Target, DUF1403 family protein from Alphaproteobacteria: MRLLRRKAPRHPRNPAPEKGRVKSVQKQEGQKIRKPYKINQIPRPLWDFAFLCWDEPNAAVACLKLENRRETAADIRDAVCLARPGEALGPAGDMFLAWRKLARINPTASGWKDRVTKLLPGPVAEAVPEIGSFVGSPVGQAAQVLAIVLGQFPRQEAAALMLADLVLARAVGWDRTMPLLAAHLSRKDVRMISDRGIEPMLCVHRAMVAACDGVIRSAADQSRRAEKLRAIAPKLRAKGSDEALDLFLRHDALMSGALPLADRAARRLCDRLVELGVVRELTGRPTFRLYGVKHGK
Starting binder, the first incumbent: MDEFDEFLVDLAFLVFDLAWRKAERVEDPERRDFWSELARALYARARAYAERIERGTIDEGDPDEFREFIRRALRAIARDDDDDDDD

A model of the two together, with the target as the first chain:
Amino acid sequence: MRLLRRKAPRHPRNPAPEKGRVKSVQKQEGQKIRKPYKINQIPRPLWDFAFLCWDEPNAAVACLKLENRRETAADIRDAVCLARPGEALGPAGDMFLAWRKLARINPTASGWKDRVTKLLPGPVAEAVPEIGSFVGSPVGQAAQVLAIVLGQFPRQEAAALMLADLVLARAVGWDRTMPLLAAHLSRKDVRMISDRGIEPMLCVHRAMVAACDGVIRSAADQSRRAEKLRAIAPKLRAKGSDEALDLFLRHDALMSGALPLADRAARRLCDRLVELGVVRELTGRPTFRLYGVKHGK
Amino acid sequence: MDEFDEFLVDLAFLVFDLAWRKAERVEDPERRDFWSELARALYARARAYAERIERGTIDEGDPDEFREFIRRALRAIARDDDDDDDD
């Protein structure tokens, strides 16, 4: 099984400076508040942590719960990571793959609408051409899209959430979609948006604030995991160990058979990494074991 | 290259937009000024941090300080959202 890898080591371009003049309170009462930048000047994201975190709230788990399913992040991980080629993944695996495909769409590219309509149910896909012309703040555009799609198609929660995050990323100017809203909107929130349109924009704003806090924590955890793996690299003697550590840095879960080593050597390396305390076994099975970098230590 | 540093810049620009949306929504001029000033601080800090990444002048404690600034901004927004959510 292959996880999405992204490496975008590009430095953000500096936004054009806006005049830094502080406006008086009296002058602001009759005038529109001026942003210090235009939306299309926000630097592109350089990486995407949200799809690789199996232990954090994720969009697929949230969408499955809206469909009254009980699968956890671990259930999705097992369905996807342990599947043989051509094996059906079931509804949970299919939901995760749909979100992964969405994230690979560049929402600022000229062909973005055609690509996203291939992922959506036909009725929702017909609404996409009208959605792409919204203006305003990135969070405001995402909320409007969500309200429109849920108002017309209240049973298409996953599609609505996918479009909202994509439109957010497009409005910010990112070349990737980060799944931010779904994990932080409750069933009650989604129903309120569906029933009332855009009036309850506060719940979308609160969801985005919570999502940003969650992503910054996940990124810090991922940095700590990378530091631990790099610190133990000199202790490893097996051929291919450097390449194996690179794979562990890029994937949340691996079978030993995914490593570029002979089967016995791969199993020994995984056992060694567990012994060294940088990796843990995720499944506990005697066969088809999954391994991942140890979380939070 | 430190991918965490670049992630913090990306996130700060998104949080800047959240603060700016607060400024656009509030009617009280003093609250509006508060959110406008927070948004401008986020923008300035993010831009300055991006310039330091480009020059290779990020010090060891700088990522933690910037991360904590972003998180303080998020906490302020969350508290104000809670006060507004009693409708």

Nothing here was measured in the lab: the structures and the effects on binding are all computational predictions.

The first variant carries two mutations, L14->I on helix 1 and Y43->R on helix 2. In the incumbent, L14 lies against the target's W174 and C212, while Y43 only grazes its P17. Probably, the pair leaves the binder holding the target more tightly, so both mutations are carried forward. The binder settles into a different pose, with I14 against the target's V172, W174 and M208 and R43 touching nothing steadily. Isoleucine is as greasy as leucine, which may be why it suits this pocket, but the two mutations aren't separated.

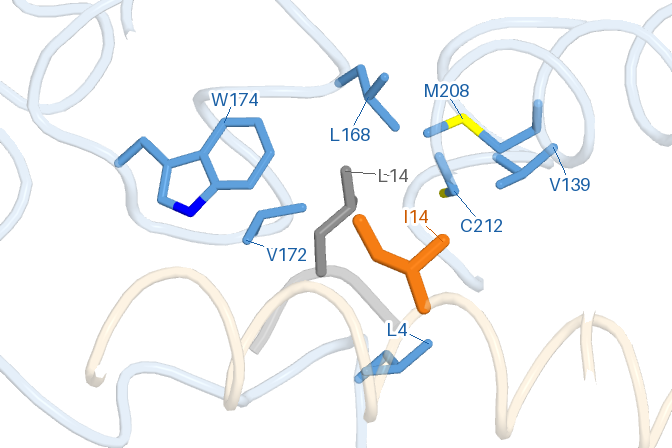
L14->I, with the old side chain in gray, the new one in orange and target residues such as V172, W174 and M208 in blue. Each close-up shows one of several predicted models, with close polar atoms joined by dashes; the discussion ignores those that don't recur across predictions.

Next come R47->I on helix 2 and D81->A on helix 3. R47 has no steady contact with the target; D81 hydrogen-bonds to the target's H205. Adding both to the binder should make binding much weaker, so the incumbent stays. I47 still touches nothing, and A81 just brushes the target's R206. Alanine can't replace the lost hydrogen bond, a plausible cause, though R47->I came along too.

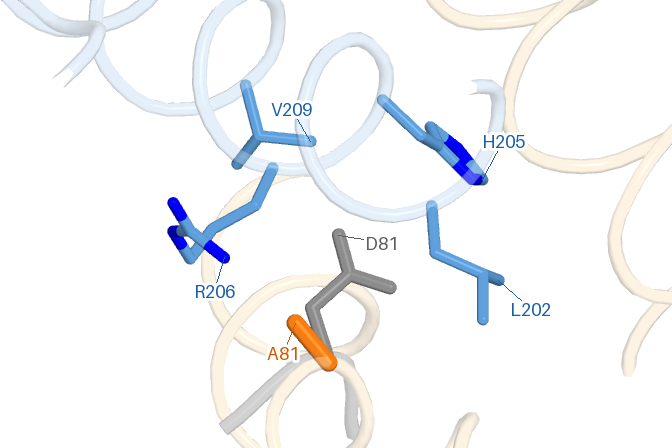
D81->A, near the target's L202, H205, R206 and V209.

D2->R and F4->L both sit near the start of helix 1. D2 touches nothing steadily, while F4 lies against the target's L46 and A219. If both are made, the binder is predicted to bind the target about equally well, and the incumbent stays. R2 finds no partner, and L4 keeps A219 but drops L46. Leucine is smaller than phenylalanine but still greasy, which may be enough here.

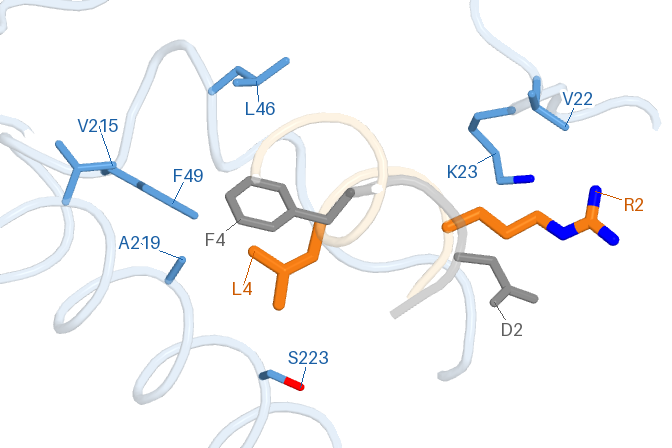
F4->L and D2->R, with target residues including L46, V215, A219 and S223.

Three helix 1 mutations follow: E3->A, V9->I and R25->L. E3 brushes the target's K19, V9 has no steady contact, and R25 skims the target's L202 and H205. Assessed computationally, the variant underperforms the incumbent, which stays. A3 now grazes the target's Y37, Q41 and I42, L25 grazes its H11, and F7 gains a contact with I42. The loss of two charged side chains may matter, but the trial can't say which change hurts.

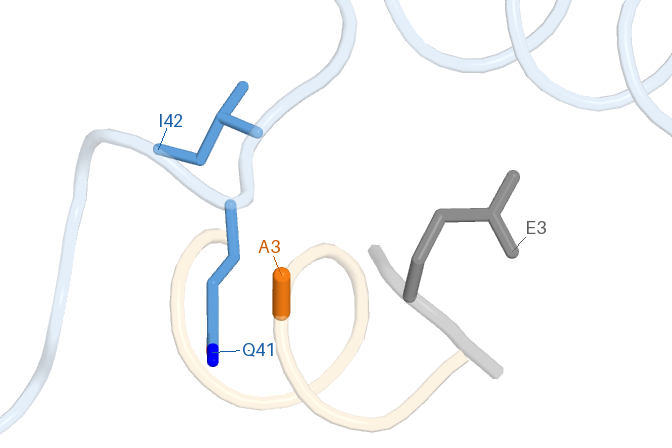
E3->A, with the old binder laid onto the new pose, near the target's Q41 and I42.

F13->V is on helix 1, A50->S on helix 2 and D81->P on helix 3. F13 lies against the target's L3 and L4, A50 touches nothing steadily, and D81 holds its hydrogen bond to H205. The variant shows much poorer predicted binding, and the incumbent stays. None of the three new residues has a steady contact, and K22 loses its hold on H205. Proline's side chain can't hydrogen-bond and tends to disrupt helices, so it is a suspect, not a proven culprit.

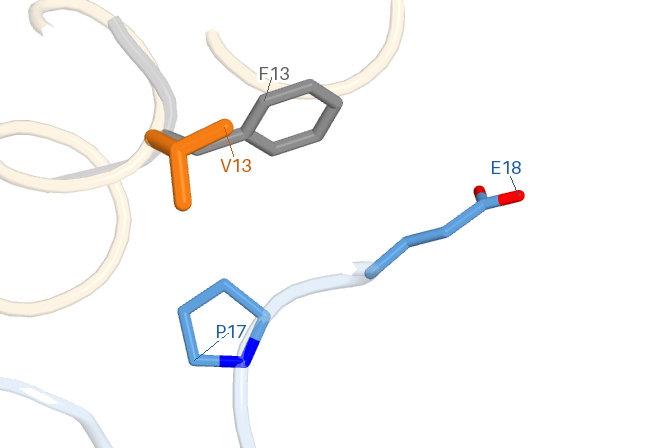
F13->V, with the old binder laid onto the new pose, near the target's P17 and E18.

Now E3->A on helix 1, I53->L on helix 2 and D81->A on helix 3. E3 grazes the target's K19, I53 touches nothing steadily, and D81 hydrogen-bonds to H205. Probably, this trio leaves the binder gripping the target less tightly, so the incumbent stays. A3 and L53 have no steady contact, A81 only skims the target's R206, and K22 comes away from H205. The missing hydrogen bond is a reasonable suspect, though not an isolated one.

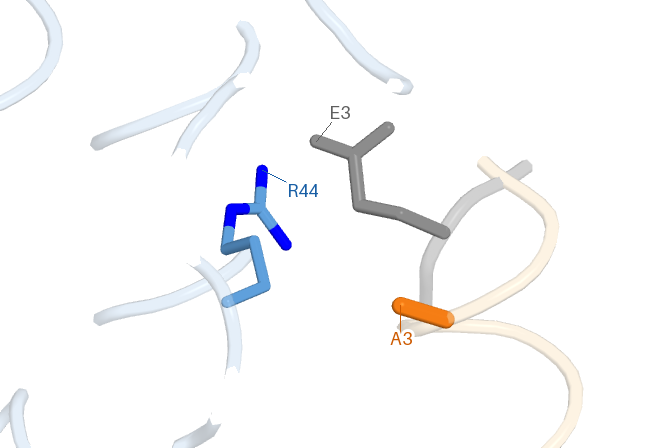
E3->A, with the old binder laid onto the new pose, near the target's R44.

D2->P on helix 1 and A50->M on helix 2 replace two residues with no steady target contact. Adding them to the binder should make binding weaker, and the incumbent stays. P2 still touches nothing, M50 brushes the target's R6, and R67 picks up the target's A220. These contacts don't explain the loss.

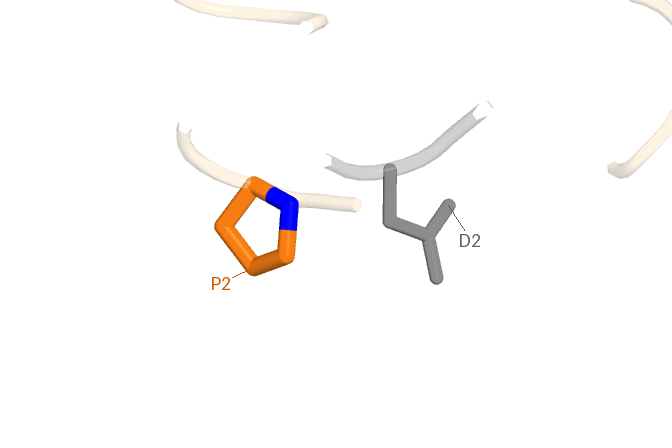
D2->P, with the old binder laid onto the new pose and no target residue close enough to draw.

The next variant combines M1->I at the binder's start, F4->H on helix 1 and R71->Y on helix 3. M1 grazes the target's S223, and F4 rests on L46 and A219. R71 forms a salt bridge with the target's D213 and lies along I216 and R217, close to R217's like charge. If all three are made, the binder is predicted to bind the target much worse, so the incumbent stays. I1 loses contact, H4 keeps only A219, Y71 keeps only I216, and I77 gains H205. Histidine is more polar than phenylalanine, which may suit the greasy patch around A219 poorly.

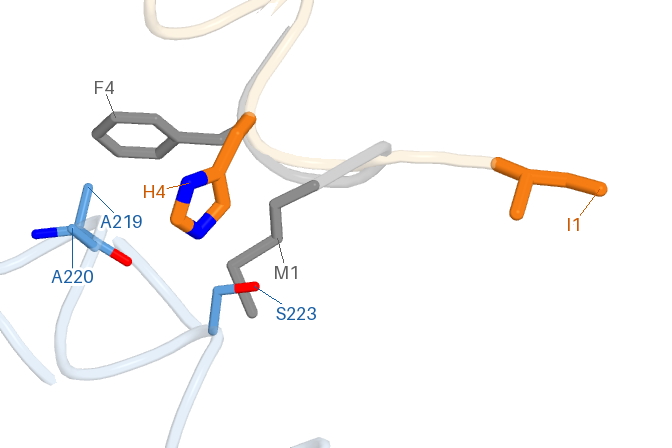
F4->H and M1->I, with the old binder laid onto the new pose, near the target's A219, A220 and S223.

R67->V and A78->F are both on helix 3. R67 lies along the target's I216, and A78 just grazes its V209. Assessed computationally, the binder falls far short of the incumbent, which stays. V67 keeps I216 and F78 presses on V209, but K22 lets go of H205. Phenylalanine may simply be too big for alanine's place, though the contacts don't settle it.

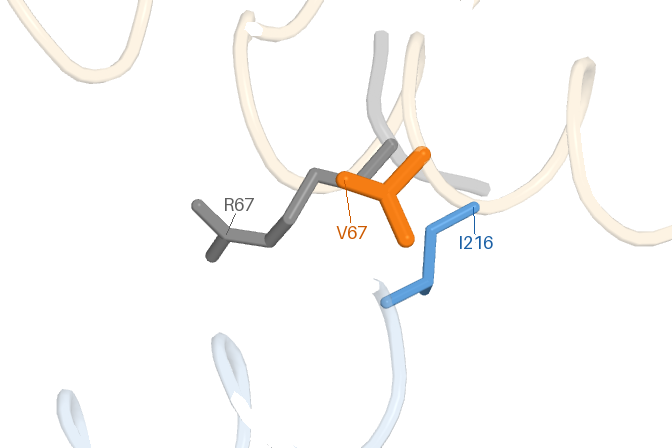
R67->V, near the target's I216.

E6->D on helix 1 comes with A50->V on helix 2. E6 brushes the target's R10; A50 has no steady contact. The variant shows much poorer predicted binding, and the incumbent stays. Neither new residue touches the target steadily. Aspartate keeps the negative charge but is shorter, which may cost the touch on R10, yet that seems a small loss for so large a drop.

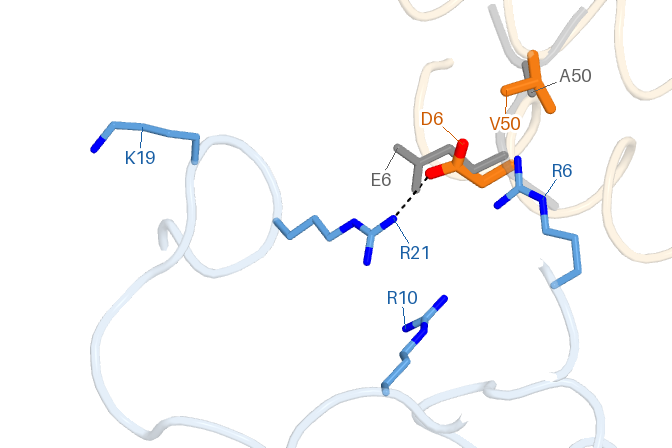
E6->D and A50->V, with the target's R6, R10, K19 and R21.

F13->M on helix 1 joins L74->P on helix 3. F13 sits on the target's L3 and L4, and L74 on its V209, C212 and D213. Probably, the pair leaves the binder holding the target far less tightly, so the incumbent stays. M13 has no steady contact and P74 keeps only D213. L11 gains W174 and V215, and R75 gains a salt bridge with D213, but R21, K22 and R67 lose M201, H205 and I216 respectively. Proline's tendency to break helices may be at work.

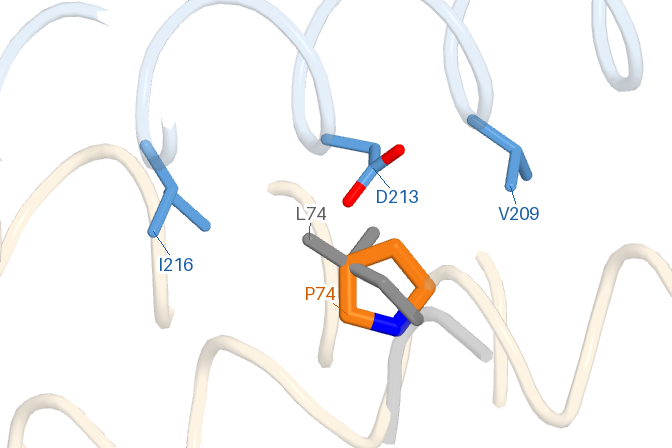
L74->P, with the old binder laid onto the new pose, near the target's V209, D213 and I216.

F7->T and D17->L are both on helix 1. F7 lies against the target's W174, M178 and V215, and D17 hydrogen-bonds to its S137. Adding both to the binder should make binding much weaker, and the incumbent stays. The model doesn't settle on a trustworthy placement, so new contacts can't be read. Threonine is smaller and more polar than phenylalanine, and leucine's side chain can't hydrogen-bond; either loss could contribute.

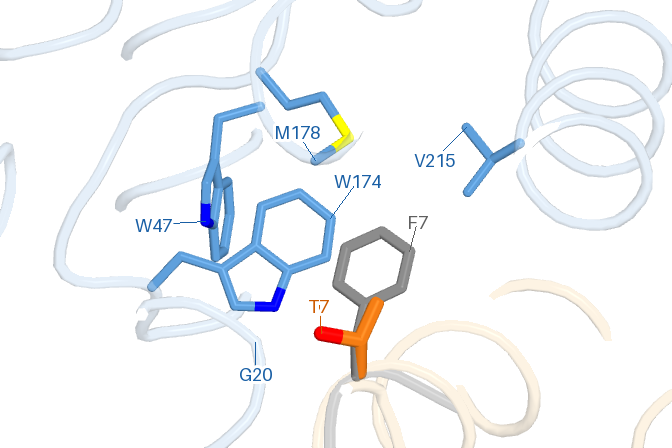
F7->T, laid onto the earlier design's pose, with the target's G20, W47, W174, M178 and V215.

F13->W and I14->L change helix 1, and I53->V changes helix 2. F13 sits on the target's L3 and L4, I14 on its V172, W174 and M208, and I53 on nothing steady. If all three are made, the binder is predicted to bind the target much worse, so the incumbent stays. W13 and V53 have no steady contact. L14 swaps V172 for C212, D10 also loses V172, D17 loses its hydrogen bond to S137, and R67 gains A220. Tryptophan's extra bulk may not fit at 13, but the trial doesn't isolate it.

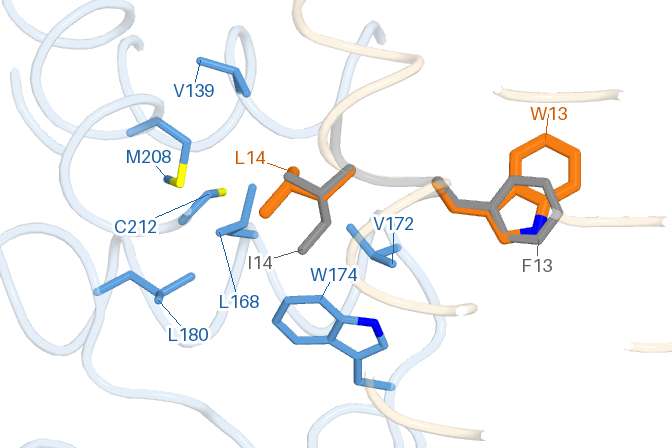
I14->L and F13->W, with the old binder laid onto the new pose, near target residues including V172, W174, M208 and C212.

D2->Q and V9->W are on helix 1, with R47->L on helix 2. None of the three original residues has a steady target contact. Assessed computationally, the variant falls far behind the incumbent, which stays. W9 gains the target's Y37, K38 and I39, while Q2 and L47 gain nothing. Elsewhere I14 gains C212, R21 gains V139 and D81 gains L202, but D10 and I14 both lose V172. Tryptophan's size may be disturbing helix 1's better contacts.

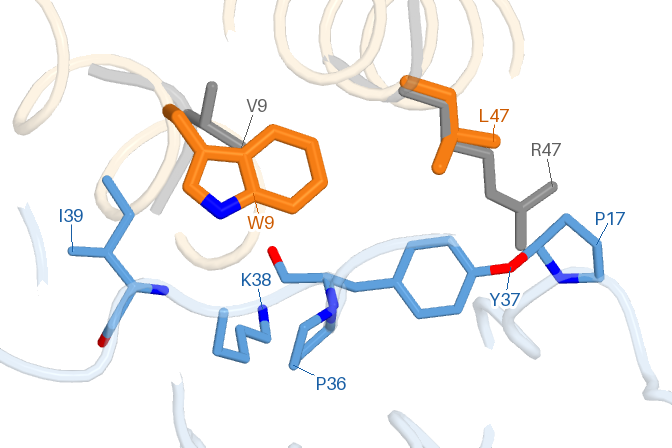
V9->W and R47->L, with the old binder laid onto the new pose, near the target's P17, P36, Y37, K38 and I39.

I53->K is on helix 2, with R71->S and A78->Y on helix 3. I53 touches nothing steadily, R71 holds its salt bridge with D213 and lies along I216 and R217, and A78 grazes V209. The variant shows much poorer predicted binding in a different pose, and the incumbent stays. K53 finds no partner, S71 barely reaches D213 and I216, and Y78 lies on the target's R206. Serine is probably too short to cover I216 as arginine does.

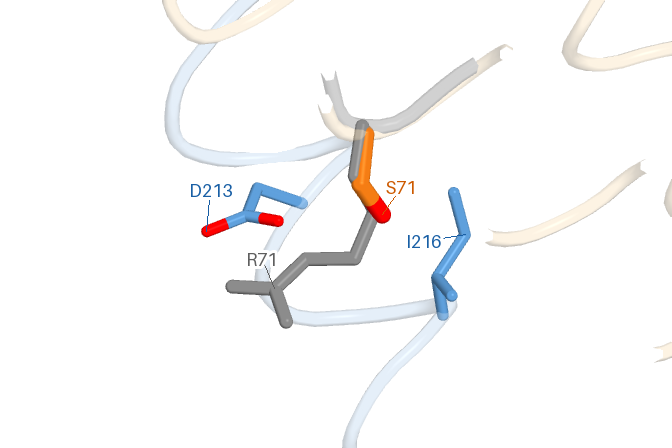
R71->S, with the old binder laid onto the new pose, near the target's D213 and I216.

The last variant has D10->M on helix 1, with R71->E and D85->A on helix 3. D10 lies against the target's V172 and W174 and hydrogen-bonds to W174. R71 has its salt bridge with D213 and its contacts with I216 and R217, and D85 has a salt bridge with the target's R206. Probably, the trio leaves the binder holding the target more tightly, and all three mutations are kept. M10 rests on W174, E71 on I216, and A85 only grazes R206. F4 gains A220 and F7 gains I216 and A219, while I14 loses V172 and W174 and I77 loses V209. Greasy methionine may suit W174 better than charged aspartate does, though the credit can't be divided.

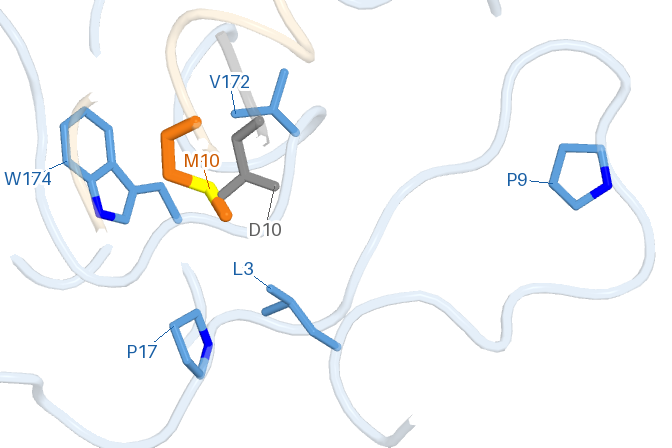
D10->M, with the target's L3, P9, P17, V172 and W174.

This last variant is the overall best, predicted to bind far better than the starting binder: MDEFDEFLVMLAFIVFDLAWRKAERVEDPERRDFWSELARALRARARAYAERIERGTIDEGDPDEFREFIERALRAIARDDDDDADD

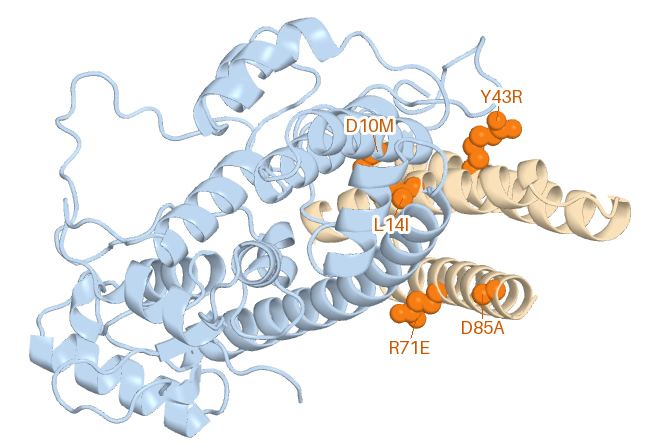
The whole final complex, with the target in pale blue, the binder in pale orange and the side chains that differ from the start as orange spheres.

What does this target want? The predictions favor a greasy face on helix 1. F4 and F7 cover the target's A219, A220, V215 and I216, with F7 also on W174. L11, I14 and L18 continue along C212, M208 and V209. Leucine is tolerated at 4, whereas histidine there and threonine at 7 appear only in much weaker variants. Position 14 wants a greasy branched side chain; isoleucine looks preferable to leucine, but it was never tested alone. At 10, methionine against W174 is a promising choice.

Polar groups matter at the edges. D17 hydrogen-bonds to S137 and to the backbone of V139, and D81 to H205. Every variant that changes either one is predicted to be weaker, always alongside other mutations, so keeping both aspartates is the cautious choice.

On helix 3, I70 and L74 should stay greasy to cover I216, V209 and C212. Position 71 seems to need reach along I216 more than a positive charge: glutamate sits in the best design, while serine and tyrosine appear in much weaker ones. The salt bridges from R71 to D213 and from D85 to R206 look dispensable in that setting.

The predictions advise against proline within helix 3 and large aromatics at 9 or 78. They also favor leaving E3 and F13 alone, although no trial isolates either. Finally, a new contact isn't automatically a gain: several weaker variants pick some up while losing others.